# Side-chain substitutions in a minibinder against a Sphingomonas DUF6265 protein

The starting design was a 67-residue minibinder modelled against a DUF6265 domain-containing protein from Sphingomonas.

Target sequence: MIALLLFLADTPAQMPMPAFLSGCWTSEQDGEWTEECWSTTRGGMMLGSARSGRGDRVTMWEWMRIDRGADGKPTFHASPKGVPSSAFPAVRATATEFEVINAAHDYPQRIVYRRTADGLEAEISLADGSKANRWSYRRSDSPTR

Starting design: KIKMKFSPETTDFEDALEEFASEVGDEIDDADDFYDAFLEVAKENGVPIEGSMRQSHYVLNYFRRNR

This is the structural model for those sequences.
Amino acid sequence: MIALLLFLADTPAQMPMPAFLSGCWTSEQDGEWTEECWSTTRGGMMLGSARSGRGDRVTMWEWMRIDRGADGKPTFHASPKGVPSSAFPAVRATATEFEVINAAHDYPQRIVYRRTADGLEAEISLADGSKANRWSYRRSDSPTR
Amino acid sequence: KIKMKFSPETTDFEDALEEFASEVGDEIDDADDFYDAFLEVAKENGVPIEGSMRQSHYVLNYFRRNR
């Protein structure tokens, strides 16, 4: 029986970059807005930014990127206020979902993006899914706003 | 200005947030003020808080749920 060879054929050599993240996404709750934007993939890299605020006042911002680590996995990095933080390699990447985990990170240890019919869902948690927090984005209008 | 010391066992984000919230109780009634005070107290206690957008969402939702 050659069942082992069939299972090897199901293991992709390279996870896809999360192309569905491209564009700008907005969320609003209780007067607080969040905006998160991602470039398309070029040279094996996506660049991102996020900011939050109230009305005309920005209260936090960060830069982000997704590139490939030495293991070939798409890897999420954040730089809150420009200061680099931990790297989160992907454990799963599909056309509509992107899940990254760093179990040595304080909080969050797990970040999930999920493309939905109307937008984008974000989830953070500990590695085992506990202490979860979720928010939903809608695609943002053009910058001409 | 809030001055407090964490217990020696408080070394991570979640424990720091719980201890801070327990100490301040309902003395802070604005979410942004709560977040800013939390970050300052954690820094003064040597607990590294990265202050990412994701952590900010967690802290603000924590504040709203625990009032």

The binder laid its third helix across the target's strands, with binder Met53, Arg54, His57 and Tyr58 facing the target. The loop before that helix reached target Pro80, Ser85 and His105. Helix 1 met the target loop carrying Asp106 and Tyr107, while helix 2 approached target Glu32 and Arg54.

All structures and outcomes here are computed predictions, and none has been checked by experiment. Each mutant was made from the best design so far, the incumbent, and compared with it.

## 1. Ser52 to Met

Changing binder Ser52 to Met, in the loop before helix 3, gave a mutant that scored far below the incumbent. Serine had rested against target Pro80, whereas methionine reached to target Ala78 and Phe88. Contacts appeared elsewhere, but binder Met53, Arg54 and His57 lost interactions with target Trp135, Pro108 and Thr34, respectively. The longer side chain probably disturbed the seating of helix 3.

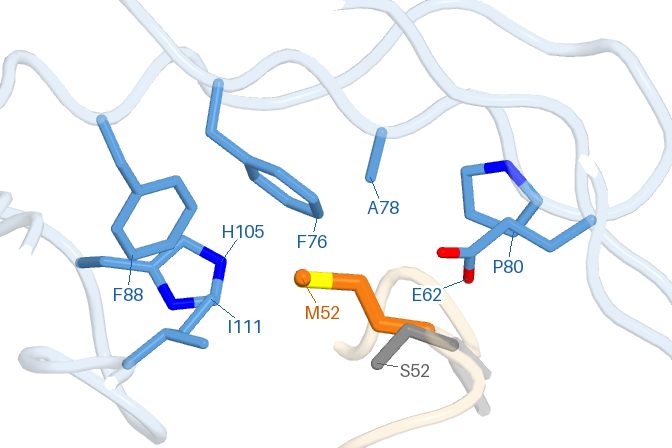
Binder Ser52 to Met is shown near target Ala78, Pro80 and Phe88, with the old side chain gray, the new one orange and target residues blue. Throughout, dashed lines are the polar contacts of just the one model drawn; the text goes by what most predictions agree on, which may be fewer bonds.

## 2. Ser52 to Leu and Arg64 to Asn

This mutant combined binder Ser52 to Leu with Arg64 to Asn, late in helix 3, and scored far below the incumbent. It could not be placed reliably on the target. Leucine may have crowded the space beside target Pro80, and asparagine lacked the charge with which arginine had paired with target Asp30 and Glu32. The two effects could not be separated.

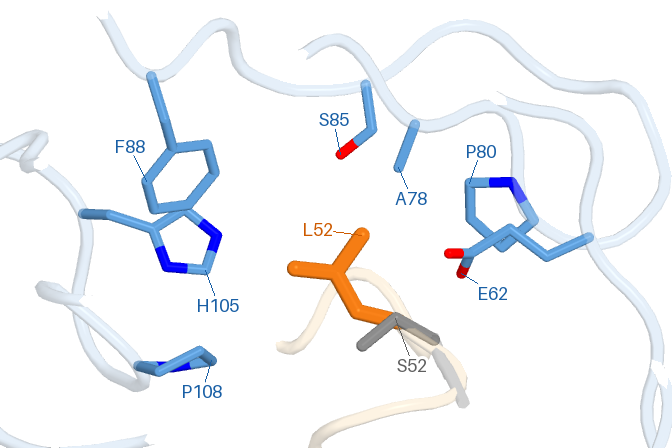
Binder Ser52 to Leu is shown near target Ala78, Pro80 and His105.

## 3. Glu50 to Leu

The binder loop substitution Glu50 to Leu scored far below the incumbent. Glutamate had formed hydrogen bonds with target Ser85 and His105. Leucine merely lay against Ser85, and binder Met53 lost its packing with target Met60. A hydrocarbon side chain cannot accept hydrogen bonds, which likely made it a poor match for this polar patch.

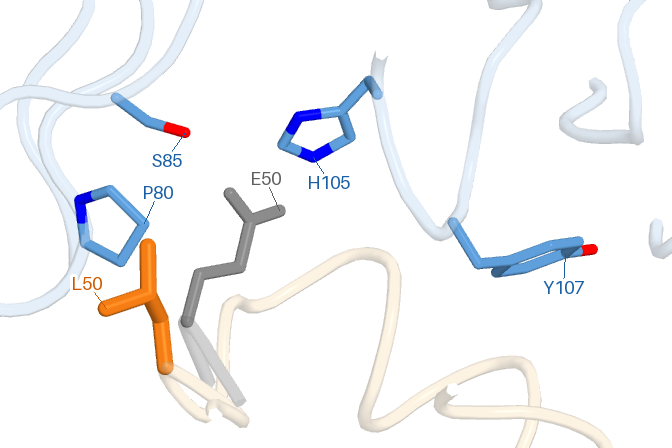
Binder Glu50 to Leu is shown with target Ser85 and His105.

## 4. Met53 to Ile and His57 to Tyr

With Met53 to Ile and His57 to Tyr, both in helix 3, the binder scored far below the incumbent. Methionine had nestled among target Thr34, Ala50, Met60, Glu62 and Trp135, while histidine had hydrogen-bonded to Thr34 and leaned on Trp135. No dependable arrangement of the complex emerged for the mutant. Branched isoleucine or the larger tyrosine ring may have fitted poorly against the strands, but neither was tested alone.

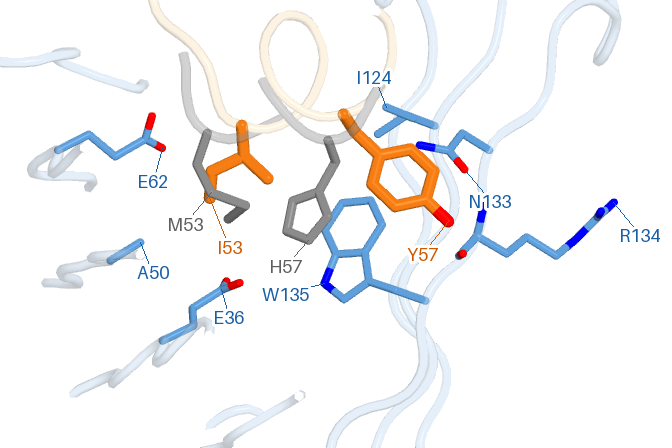
Binder Met53 to Ile and His57 to Tyr are laid onto the earlier design's pose, near target Ala50, Glu62, Asn133 and Trp135.

## 5. Arg54 to Phe

Binder Arg54 to Phe, in helix 3, scored below the incumbent. Arginine had done two jobs, packing against target Phe76, Pro108, Ile111 and Ile124 while forming a salt bridge with target Glu62. Phenylalanine kept that packing and added target Trp135, although binder Met53 lost its own contact there. The salt bridge was gone, suggesting that hydrophobic bulk alone did not satisfy a pocket that also held an acid.

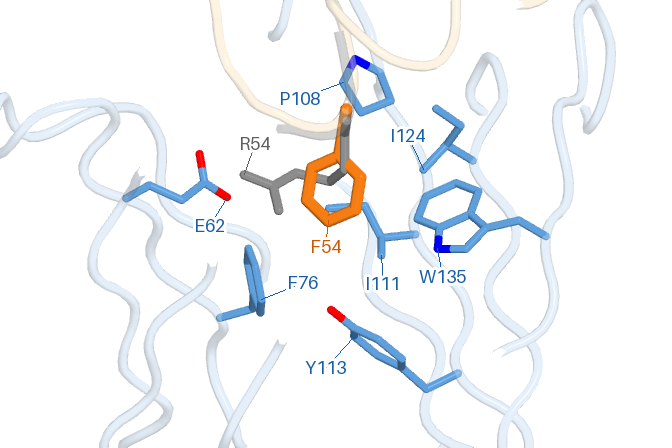
Binder Arg54 to Phe is shown among target Glu62, Phe76, Ile111, Ile124 and Trp135.

## 6. Glu50 to Asp and Arg65 to Ala

Pairing binder Glu50 to Asp with Arg65 to Ala produced a mutant that scored far below the incumbent. Aspartate kept the hydrogen bond to target His105 but not that to Ser85, and binder Met53 lost its packing with target Met60 and Trp135. In helix 3, Arg65 had only grazed target Asn133, and alanine made no lasting contact. The shorter reach of aspartate was a plausible cause, although the alanine may also have contributed.

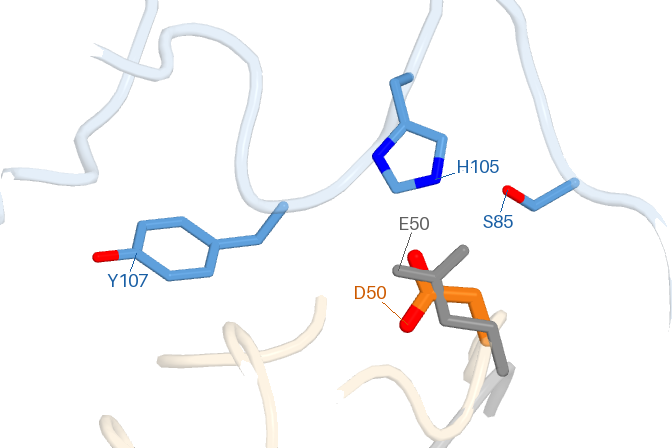
Binder Glu50 to Asp is shown with target Ser85, His105 and Tyr107.

## 7. Tyr58 to Gln

The mutant carrying binder Tyr58 to Gln scored far below the incumbent. From helix 3, the tyrosine had lain against target Tyr107 and Asn133. Flexible, polar glutamine offers no comparable flat surface, so lost ring packing may have been responsible, but the mutant's placement was too uncertain to assign new contacts.

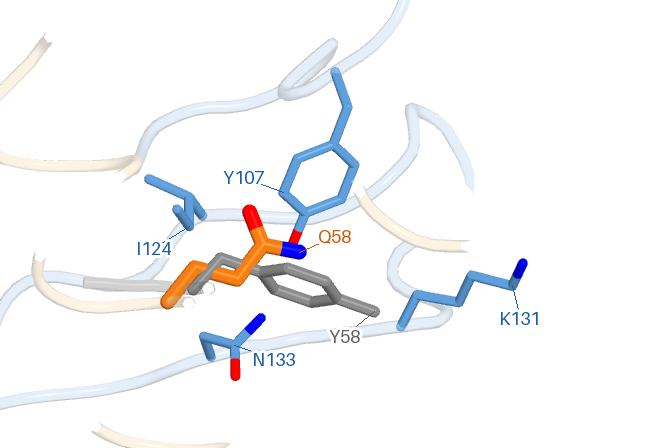
Binder Tyr58 to Gln is shown near target Tyr107, Lys131 and Asn133.

## 8. Asp12 to Gly

Binder Asp12 to Gly, in the loop before helix 1, scored above the incumbent. Aspartate had held its negative charge close to target Asp106, whereas glycine only brushed that residue. No new contact appeared, so the gain probably came from relieving repulsion, perhaps helped by glycine's backbone freedom. This mutant became the incumbent, and Gly12 was carried forward.

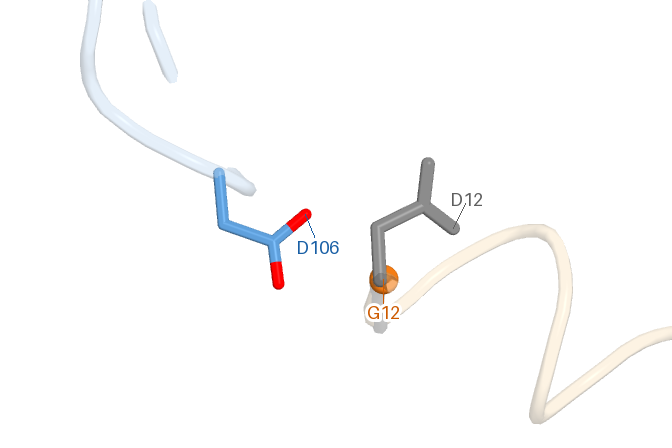
Binder Asp12 to Gly is shown beside target Asp106.

## 9. Ser56 to Ala

Changing binder Ser56 to Ala, in helix 3, left the mutant scoring far below the incumbent. Serine had made only glancing contact with target Met60, and the alanine mutant had no trustworthy position on the target. The contacts did not explain so large an effect from removing a hydroxyl group.

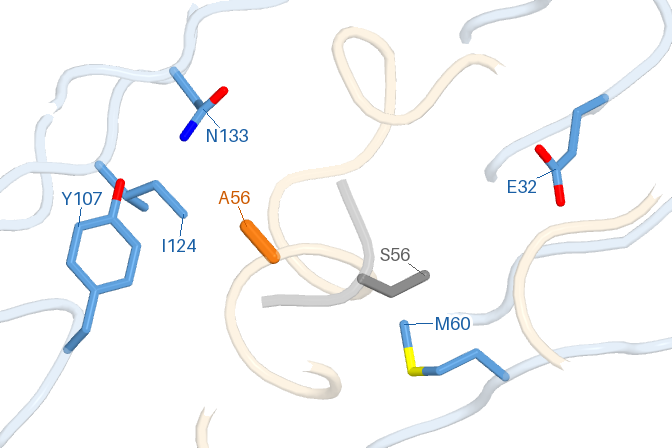
Binder Ser56 to Ala is shown with target Glu32 and Met60.

## 10. Asp32 to Glu

In helix 2, binder Asp32 to Glu scored about level with the incumbent. Both acids formed salt bridges with target Arg54 and Arg57, and the longer glutamate also packed against target Arg54 and Thr59. The shared charge apparently mattered more than side-chain length. The binder kept Asp32.

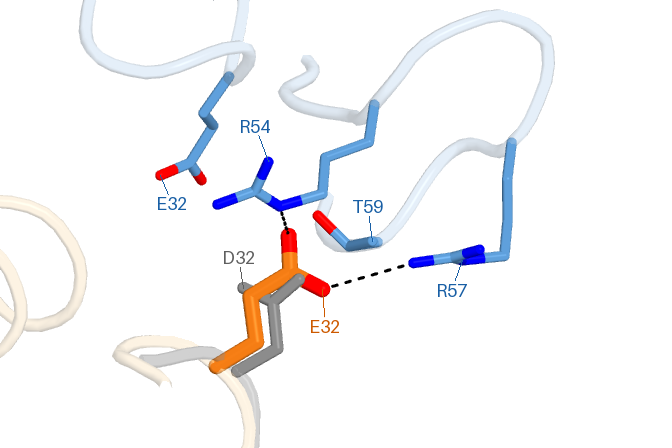
Binder Asp32 to Glu is shown near target Glu32, Arg54, Arg57 and Thr59.

## 11. Arg54 to Val

With Arg54 changed to Val, the binder scored far below the incumbent. Valine touched target Pro108, Ile124 and Trp135, but lacked arginine's salt bridge to Glu62 and its packing with Phe76 and Ile111. Binder Met53 again lost contact with target Trp135. Phenylalanine had given up the charge, while valine gave up both charge and reach, which may explain its larger penalty.

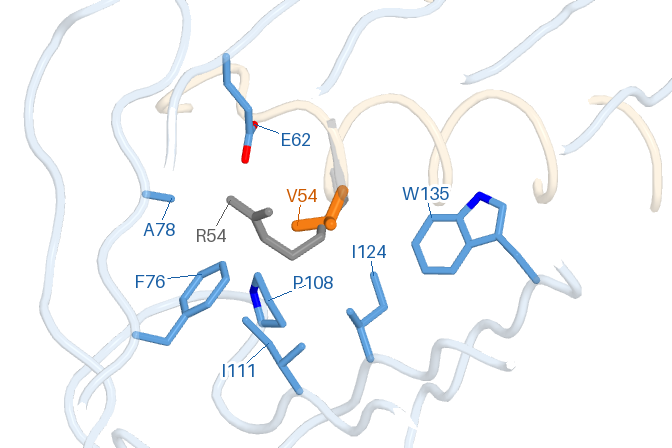
Binder Arg54 to Val is shown among target Glu62, Phe76, Pro108, Ile111 and Ile124.

## 12. Ser52 to Leu

Made on its own, binder Ser52 to Leu scored far below the incumbent. Serine had sat lightly against target Met60, Glu62 and Pro80. Leucine pressed on Pro80, and the neighbouring binder Met53 exchanged target Thr34 and Trp135 for Arg51 and Trp61. As with methionine here, extra bulk seemed to displace the start of helix 3.

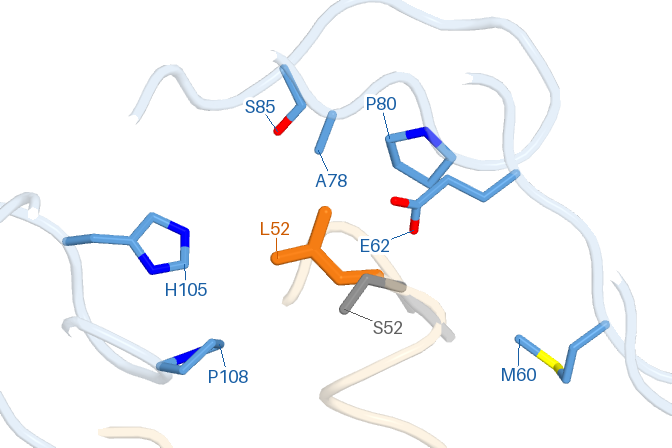
Binder Ser52 to Leu is shown near target Met60, Glu62 and Pro80.

## 13. Ser52 to Phe and Arg64 to Ile

Together, binder Ser52 to Phe and Arg64 to Ile scored far below the incumbent. The modelled complex was too uncertain to interpret. A ring in place of the lightly touching serine may have caused crowding, and isoleucine could not replace arginine's salt bridge to target Asp30. The share of each substitution remained unknown.

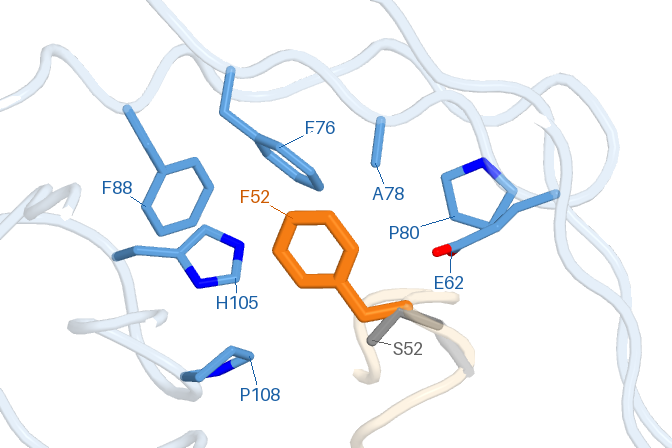
Binder Ser52 to Phe is shown near target Glu62, Ala78, Pro80 and Phe88.

## 14. Ser56 to Arg

The binder substitution Ser56 to Arg scored above the incumbent. Where serine had scarcely reached target Met60, arginine packed against it and formed a salt bridge with target Glu32. These gains apparently outweighed the nearby positive charge of target Arg54 and the loss of packing between binder Met53 and target Thr34. Arg56 joined Gly12 in the new incumbent, showing that one poor substitution need not rule out a position.

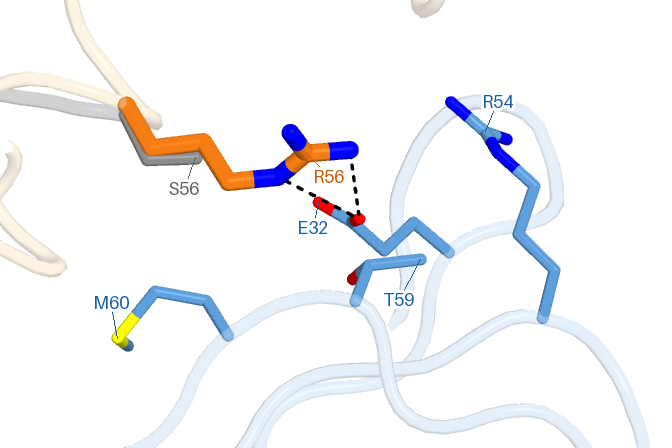
Binder Ser56 to Arg is shown with target Glu32, Arg54 and Met60.

## 15. Asn61 to Ser

Binder Asn61 to Ser, in helix 3, scored much the same as the incumbent. Asparagine had both hydrogen-bonded to and packed against target Asn133, while serine kept only the hydrogen bond. The extra packing therefore seemed to matter little. Asn61 was retained.

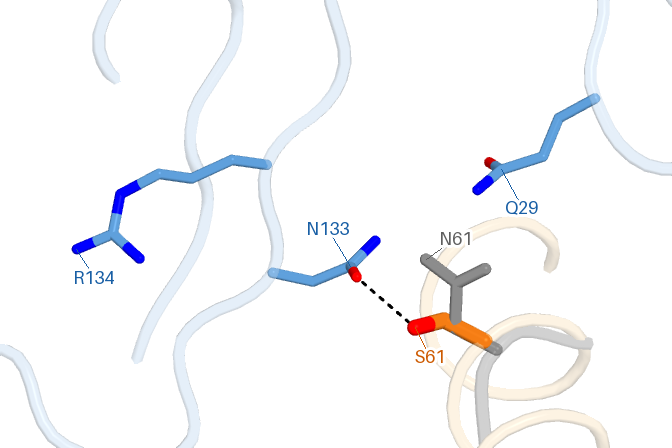
Binder Asn61 to Ser is shown near target Gln29, Asn133 and Arg134.

## 16. Glu14 to Leu and His57 to Lys

A mutant combining binder Glu14 to Leu, in helix 1, with His57 to Lys, in helix 3, scored above the incumbent. Glutamate had lain near the like charge of target Asp106, whereas leucine settled against target Tyr107, Leu126 and Lys131. Lysine preserved histidine's packing with target Thr34 and Trp135 and its backbone hydrogen bond to Asn133, and made a hydrogen bond to Thr34 that the incumbent lacked. Reduced repulsion, nonpolar packing and that bond could all have helped, so neither substitution could be credited alone. Both were kept.

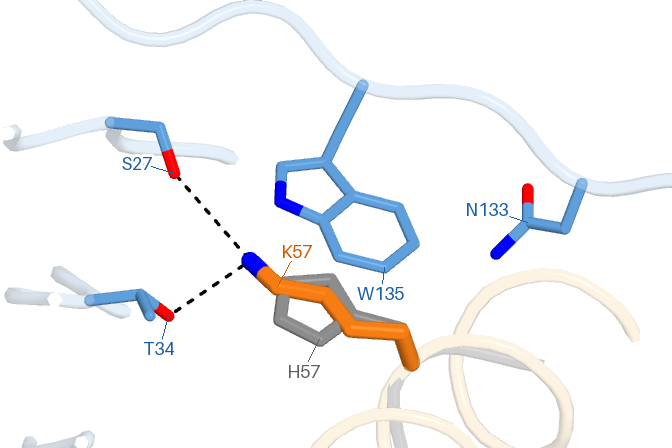
Binder His57 to Lys is shown with target Thr34, Asn133 and Trp135.

## The final design

The best design carried Asp12 to Gly, Glu14 to Leu, Ser56 to Arg and His57 to Lys. It scored far above the start, and its interface was predicted with confidence.

Final sequence: KIKMKFSPETTGFLDALEEFASEVGDEIDDADDFYDAFLEVAKENGVPIEGSMRQRKYVLNYFRRNR

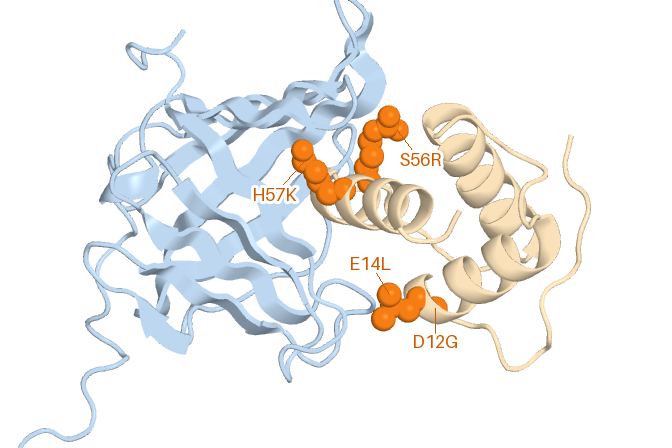
The whole final complex is shown with the target pale blue, the binder pale orange and the side chains that differ from the start as orange spheres.

## What this target wants from a binder

The predictions favored an interface carried by binder helix 3 and the loop before it. Binder position 54 did best with arginine, which both spanned a hydrophobic pocket and paired with target Glu62. They also favored binder Tyr58 against target Tyr107, binder Arg56 beside target Glu32 and Met60, and binder Glu50 reaching both target Ser85 and His105. Binder position 52 did best as a small serine.

Binder Leu14 and Lys57 were favored as a pair. Binder Met53 supplied nonpolar packing and Arg64 a salt bridge to target Asp30, though neither was varied alone. There was latitude at binder position 32, for either acid, and at 61, for asparagine or serine.

In the binder, the predictions argued against bulk at position 52, uncharged hydrophobic replacements at 50 or 54, alanine at 56, loss of the ring at 58, and an acidic side chain close to target Asp106.